# A nanobody against an outer membrane usher protein

Our target was an outer membrane usher protein from Gammaproteobacteria, possibly just one domain of it. The site combined strand residues, including a hydrophobic patch, with charged loops alongside.

Target sequence: MDIENSVITTTLTEGAIGYAKLDTRKGYQIMGVIRLADGSHPPLGISVKDETSHKELGLVADGGFVYLNGIQDDSKLTLRWGDKSCFIQPPKSSNLTTGTVILPCIS

Starting nanobody: EVQLVESGGGLVQAGESLRLSCAASGSISGLLFTGWYRQPPGKQREGVAAIFPGDRISYAESVKGRFAISKANAKNTVYLQMNSLRPEDTAVYYCKVQEGSDFYWGQGTQVTVSS

The two are predicted to dock like this:
Amino acid sequence: MDIENSVITTTLTEGAIGYAKLDTRKGYQIMGVIRLADGSHPPLGISVKDETSHKELGLVADGGFVYLNGIQDDSKLTLRWGDKSCFIQPPKSSNLTTGTVILPCIS
Amino acid sequence: EVQLVESGGGLVQAGESLRLSCAASGSISGLLFTGWYRQPPGKQREGVAAIFPGDRISYAESVKGRFAISKANAKNTVYLQMNSLRPEDTAVYYCKVQEGSDFYWGQGTQVTVSS
Repeated sequence: MDIENSVITTTLTEGAIGYAKLDTRKGYQIMGVIRLADGSHPPLGISVKDETSHKELGLVADGGFVYLNGIQDDSKLTLRWGDKSCFIQPPKSSNLTTGTVILPCIS
Repeated sequence: EVQLVESGGGLVQAGESLRLSCAASGSISGLLFTGWYRQPPGKQREGVAAIFPGDRISYAESVKGRFAISKANAKNTVYLQMNSLRPEDTAVYYCKVQEGSDFYWGQGTQVTVSS
């Protein structure tokens, strides 16, 4: 593992903190509907992954529905299938609603 | 950790039926996702059928009306009933589950449908 964050922060006070930034935050959940620019959606079962950690956060259901778990406020999400890919910027936890949100997935 | 073992695959003729089973090592009653994928020869793995929270069931368009997913929580087993099989259903079939933030795959079972 390459420990780059700690090198930047350690020249002064905390020593050579080589620890990678561990993402131990629990995160939040979103019920959403994924839509591409043409109004379509990814196929059933395509993974929605955190771009940075590569963790799967949920799977696409019929009509583009997803239950996403473990989203952080700084998360960016990726989907890949076939030769296609797209990205989602999820709403921040402070802006969540109780219903299903539309999640535009931009190529 | 959840371990998954698929069974029930085999060689059948077009038009016949098979029932796949996926035995889980732990409880499946609280899982966020329980589903079947398949990987046809030379192609990417694709979703087939799944059960989501609230017992919401989803199917790929190519299998709607022919396949039925179900689960038996008391047996920790997920099933895929495959009717009216076609040669294009030939694939290795995998079960997948989501427990919290963790995902687990079975080893796969081969289904071959001859014309």

Numbering runs sequentially along each chain rather than following an antibody scheme. Every structure and binding effect we will discuss came from a prediction model, not from an experiment.

## Step 1: F52N/S58T

We begin in the binder's CDR2, where F52 rested on the target's L44, L59 and A61, while S58 touched A61 and hydrogen-bonded to the D62 backbone. With both replaced, the nanobody was far less likely to bind, by the model. No reliable pose emerged. Losing the ring or crowding the serine's position could each have been responsible.

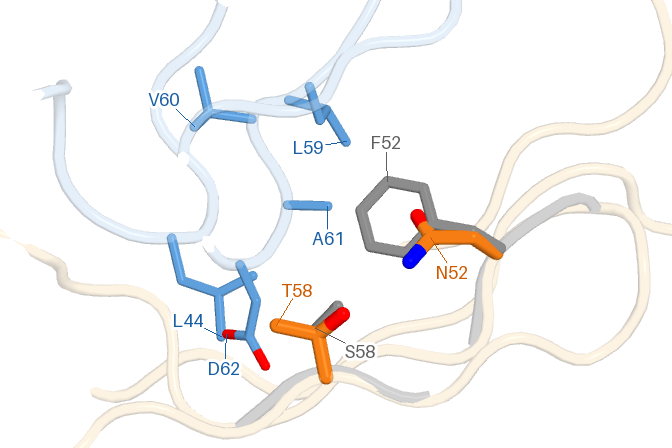
F52N/S58T near target L44, L59, A61 and D62, with old side chains gray, new ones orange and target residues blue. Each close-up shows one of several predicted models, with close polar atoms joined by dashes; the text follows the consensus of the predictions, so the two can differ.

## Step 2: S58R

Next, that same serine beside the target's D62 became arginine. Predicted affinity decreased sharply, and the model could not place the binder confidently. A positive charge might seem to suit an aspartate, but there was probably too little room.

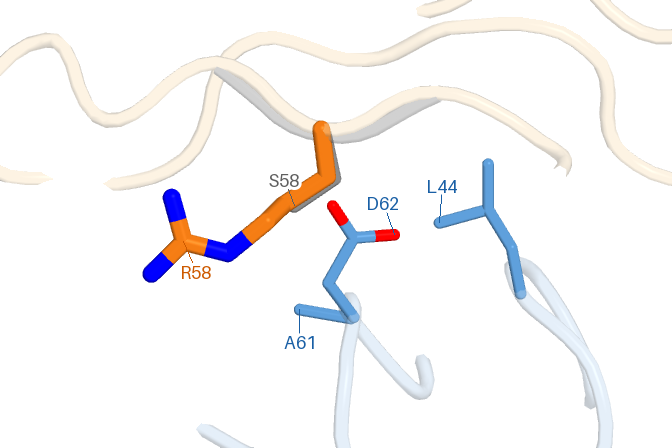
S58R beside target L44, A61 and D62.

## Step 3: F33L

In CDR1, F33 lay against the target's L59. Its replacement with leucine was predicted to be damaging. The leucine kept no steady contact, suggesting that being hydrophobic was insufficient without the ring's reach.

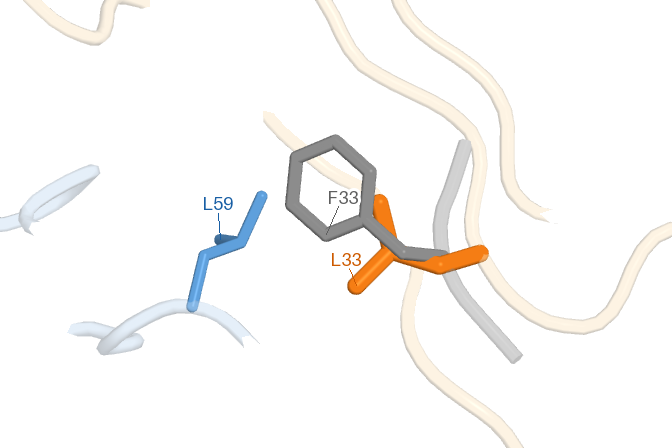
F33L beside target L59.

## Step 4: I57A

Back in CDR2, I57 only grazed the target's D62. Alanine was predicted to be tolerated, leaving affinity about level. It made no lasting contact, but there had apparently been little to lose. The starting sequence remained the best design so far.

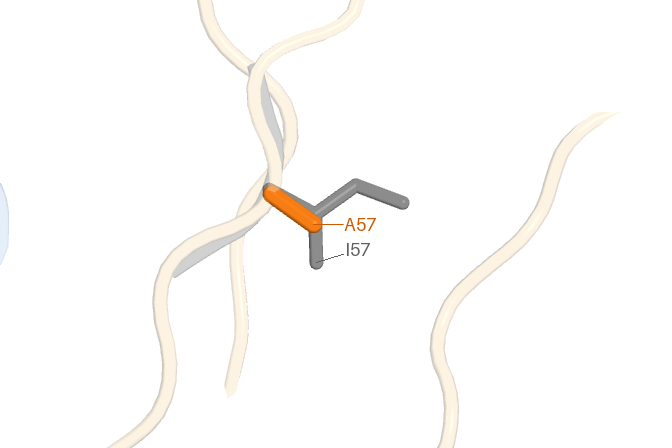
Close-up of I57A.

## Step 5: G54Y/D55G

Neither of these CDR2 residues had steady contact with the target. With both replaced, predicted affinity increased, making this the best design so far.

Y54 merely brushed the target's I3, and G55 stayed clear. The binder's R56 gained a salt bridge to the target's D62, while its Y59 and K64 lost their bonds to that residue. A flexible glycine, or one fewer negative charge, may have helped R56 settle, though this step could not separate the replacements.

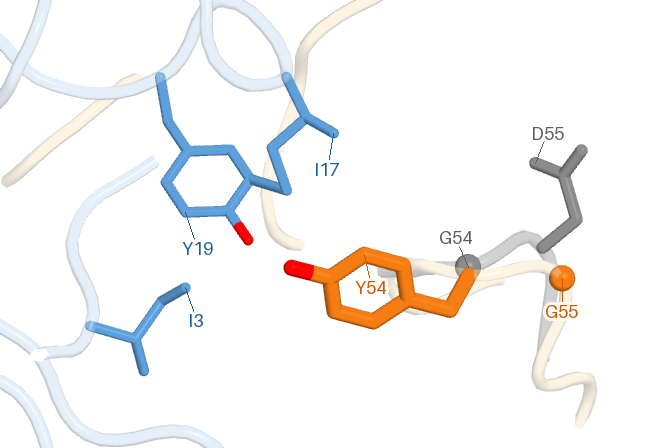
G54Y/D55G with target I3, I17 and Y19.

## Step 6: R56V/S101K

R56 now paired with the target's D62 and leaned on F65, while S101, in CDR3, skimmed the target's K55, E56 and N69. Together, these replacements were predicted to be severely damaging. K101 hydrogen-bonded to the target's K26 backbone, but V56 held nothing, and the binder's S58 lost a hydrogen bond to D62. I suspect the missing arginine, although both positions changed.

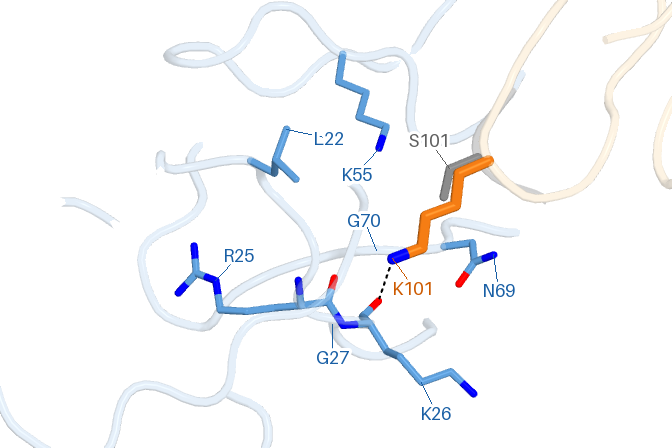
S101K near target K26, K55 and N69.

## Step 7: R56S

Here the arginine's hold on the target's D62 and F65 was probed alone. Predicted affinity was much lower. Serine kept neither contact, and S58 again lost a hydrogen bond. The binder's K64 regained its salt bridge to D62, apparently a poor substitute for a residue supplying both charge and packing.

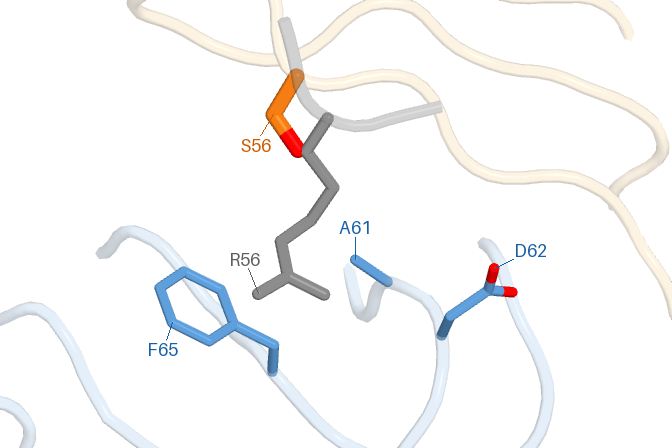
R56S beside target A61, D62 and F65.

## Step 8: I28P

I28, in CDR1, had no regular contact with the target. Proline there was predicted to be advantageous, and it joined G54Y/D55G in the best design so far.

The proline made no steady contact either, but the pose shifted, and the binder's framework Q44 packed against the target's G82. Proline restricts the backbone and may have steadied the loop; the contacts alone offer little explanation.

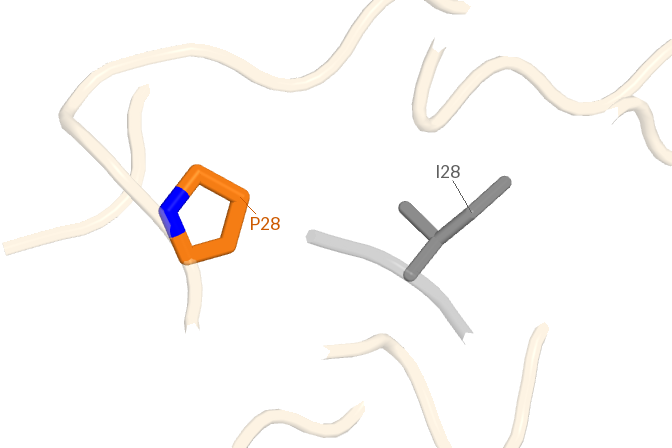
Close-up of I28P.

## Step 9: G30N/Y54G

G30, in CDR1, stood clear of the target, whereas Y54 by now rested on the target's Y67. This variant was less likely to bind, by the model. Neither new residue made steady contact, the pose moved, and the binder's Q44 stopped packing on G82. Losing the aromatic contact was a plausible cause, with G30N's share uncertain.

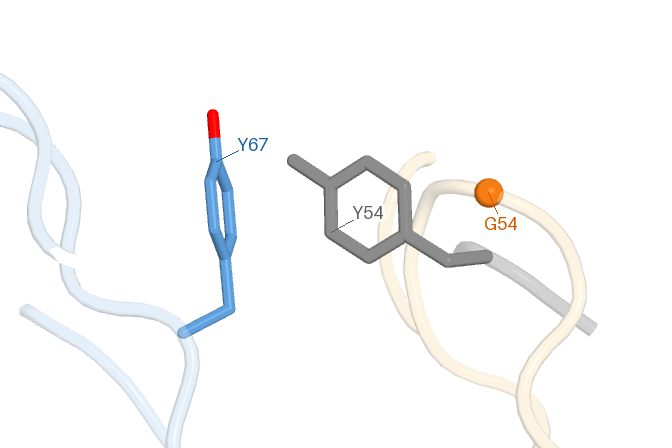
Y54G beside target Y67.

## Step 10: R56E

Besides its salt bridge and its packing on the target's F65, R56 now hydrogen-bonded to the D62 backbone. Reversing its charge brought a steep decrease in predicted affinity.

Glutamate kept none of those contacts, and S58 lost a hydrogen bond to D62. The binder's Y54 reached the target's M31 and its K64 paired with D62, without rescuing the design. Repulsion may have contributed, but neutral serine had also fared badly, pointing to the loss of arginine itself.

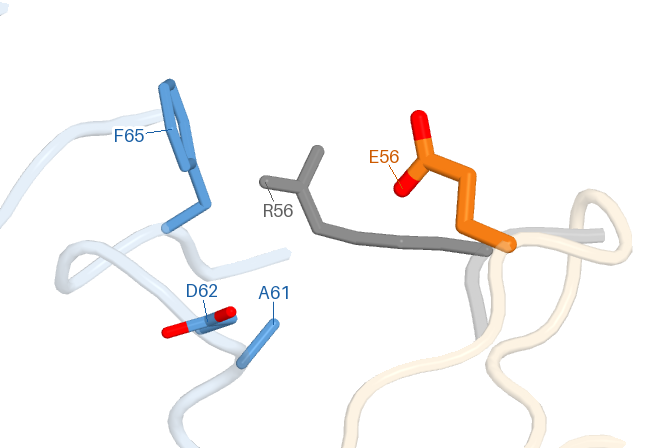
R56E beside target A61, D62 and F65.

## Step 11: F52W/R56T

F52 covered the target's L44, L59, V60 and A61, and R56 held D62 and F65. After this double replacement, binding was far less likely by the model, which found no dependable pose. Tryptophan may have been too bulky, but losing the arginine could have sufficed.

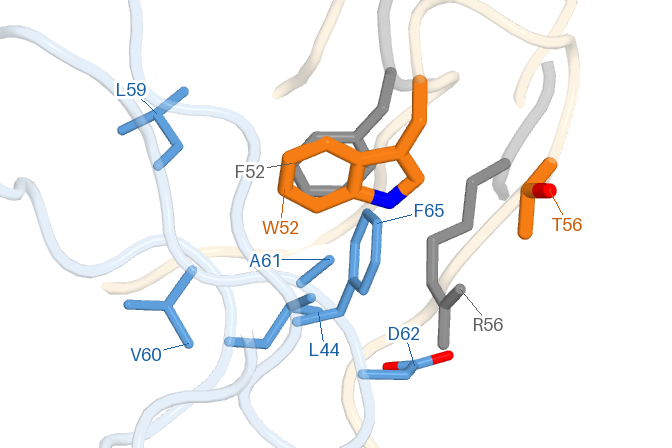
F52W/R56T with target L44, L59, V60, A61, D62 and F65.

## Step 12: F33I/F103I

Both phenylalanines touched the target's L59, and F103, in CDR3, also lay against E56. With isoleucines, predicted affinity was far lower and the placement became uncertain. Shorter, branched side chains probably covered L59 poorly, consistent with F33L, though F103's own contribution was not isolated.

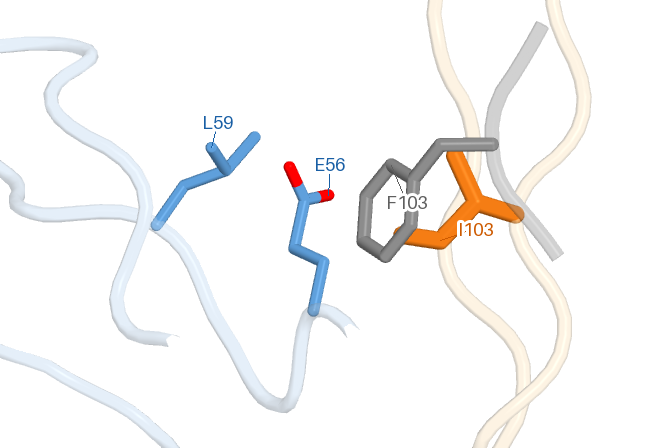
F103I beside target E56 and L59.

## Step 13: S58F

S58 was tucked against the target's L44 and D62, hydrogen-bonding to both the backbone and side chain of D62. Phenylalanine was predicted to be highly damaging. No convincing pose remained. As with arginine, a large side chain probably could not fit where the small hydroxyl had bonded.

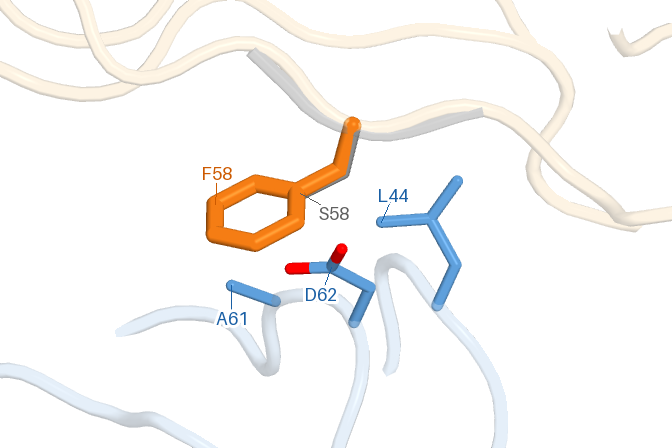
S58F beside target L44, A61 and D62.

## Step 14: K96N

In CDR3, K96 formed a salt bridge with the target's E56 and packed on L59. Asparagine decreased predicted affinity greatly, leaving no trustworthy pose. Being shorter and neutral, it presumably could do neither job.

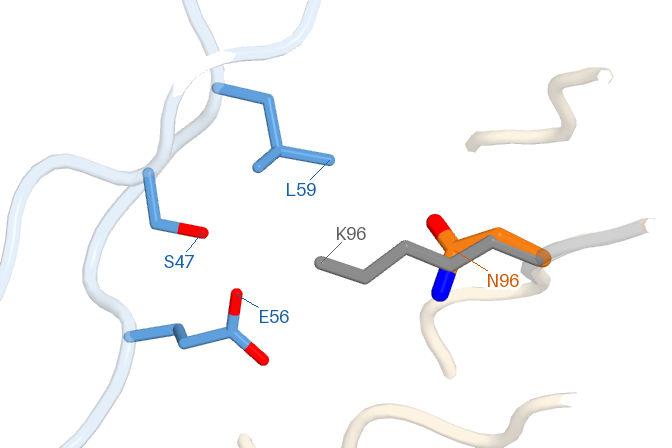
K96N with target S47, E56 and L59.

## Step 15: Y54F/R56S

Y54 sat on the target's Y67, with R56 on D62 and F65. The resulting nanobody was much less likely to bind, by the model. F54 kept Y67 and added the target's M31, but S56 lost contact and S58 lost a hydrogen bond to D62. Given step 7, R56S was the likelier cause.

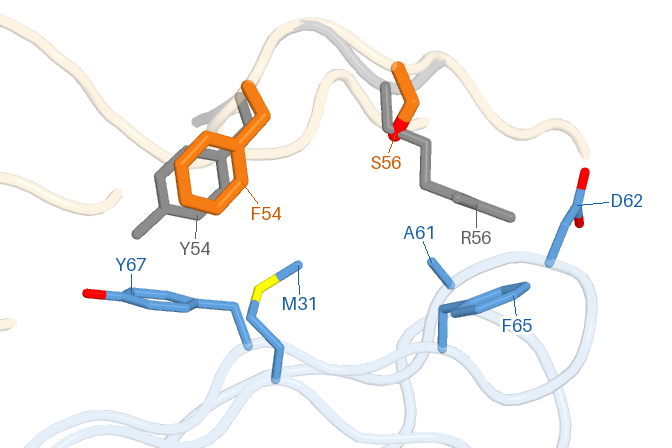
Y54F/R56S with target M31, D62, F65 and Y67.

## Step 16: Y54G

This time, the ring resting on the target's Y67 was removed alone. Predicted affinity fell a long way. Glycine made no steady contact and the pose shifted: the binder's S101 gained a hydrogen bond to the target's K55, while its Q44 lost the packing on G82. The ring probably helped hold the orientation. Why the loss was milder alongside G30N was unclear from the contacts.

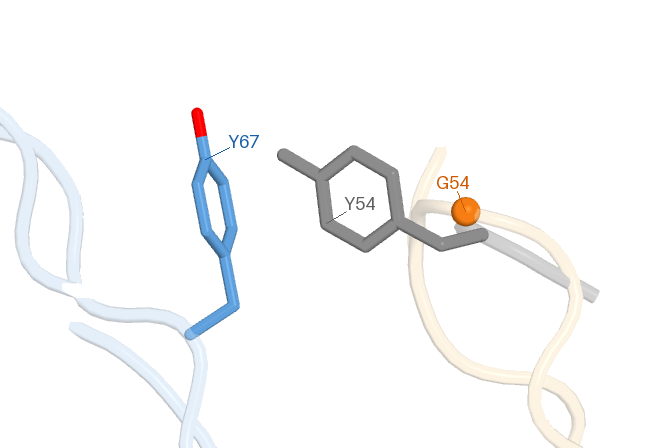
Y54G beside target Y67.

## Step 17: F52Y

This replacement added a hydroxyl to the ring covering the target's L44, L59, V60 and A61. Predicted affinity was lower. Tyrosine kept those contacts and hydrogen-bonded to the V60 backbone, while the binder's Y54 reached the target's M31. However, the binder's S58 and Q44 lost their packing on the target's L44 and G82, respectively. Accommodating the hydroxyl may have cost more than its bond returned.

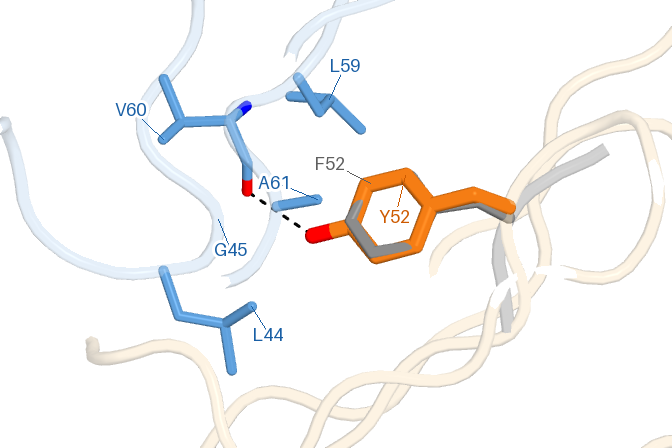
F52Y with target L44, G45, L59, V60 and A61.

## The overall best design

The best design came from step 8 and carried I28P/G54Y/D55G. Its interface was modelled confidently, and its predicted affinity was far higher than the starting nanobody's.

Final sequence: EVQLVESGGGLVQAGESLRLSCAASGSPSGLLFTGWYRQPPGKQREGVAAIFPYGRISYAESVKGRFAISKANAKNTVYLQMNSLRPEDTAVYYCKVQEGSDFYWGQGTQVTVSS

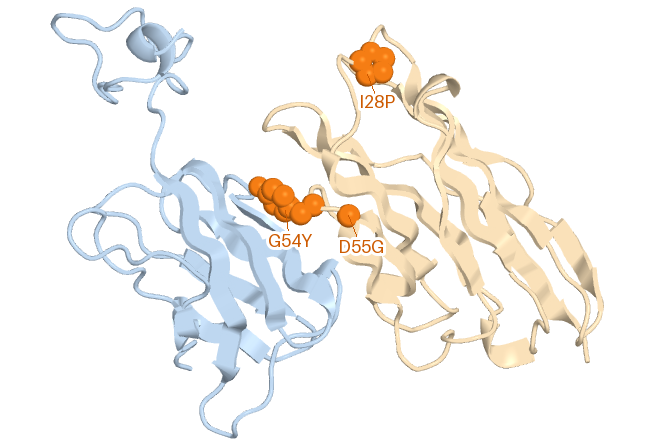
The final complex, with the target pale blue, the binder pale orange and side chains differing from the start as orange spheres.

## What this target wants from a binder

So what did the predictions favor? Around the target's L59, they favored phenylalanines at binder positions 33 and 52, accompanied by F103. The target's acidic loops suited long, positive side chains that also packed: R56 against D62 and F65, and K96 against E56 and L59. Position 58 called for a small hydrogen-bonding serine, and position 54 for an aromatic ring on the target's Y67.

The binder's framework Y37 and Q44 bonded to the target's backbone at G45 and G82, and its S101 and D102 engaged K55, although none of these was tested alone. Away from direct contact, the model preferred proline at 28 and, together with Y54, glycine at 55.

The predictions argued against bulk at 58, losing either positive anchor, shrinking the aromatic side chains, or adding a hydroxyl at 52, even when it made a new hydrogen bond.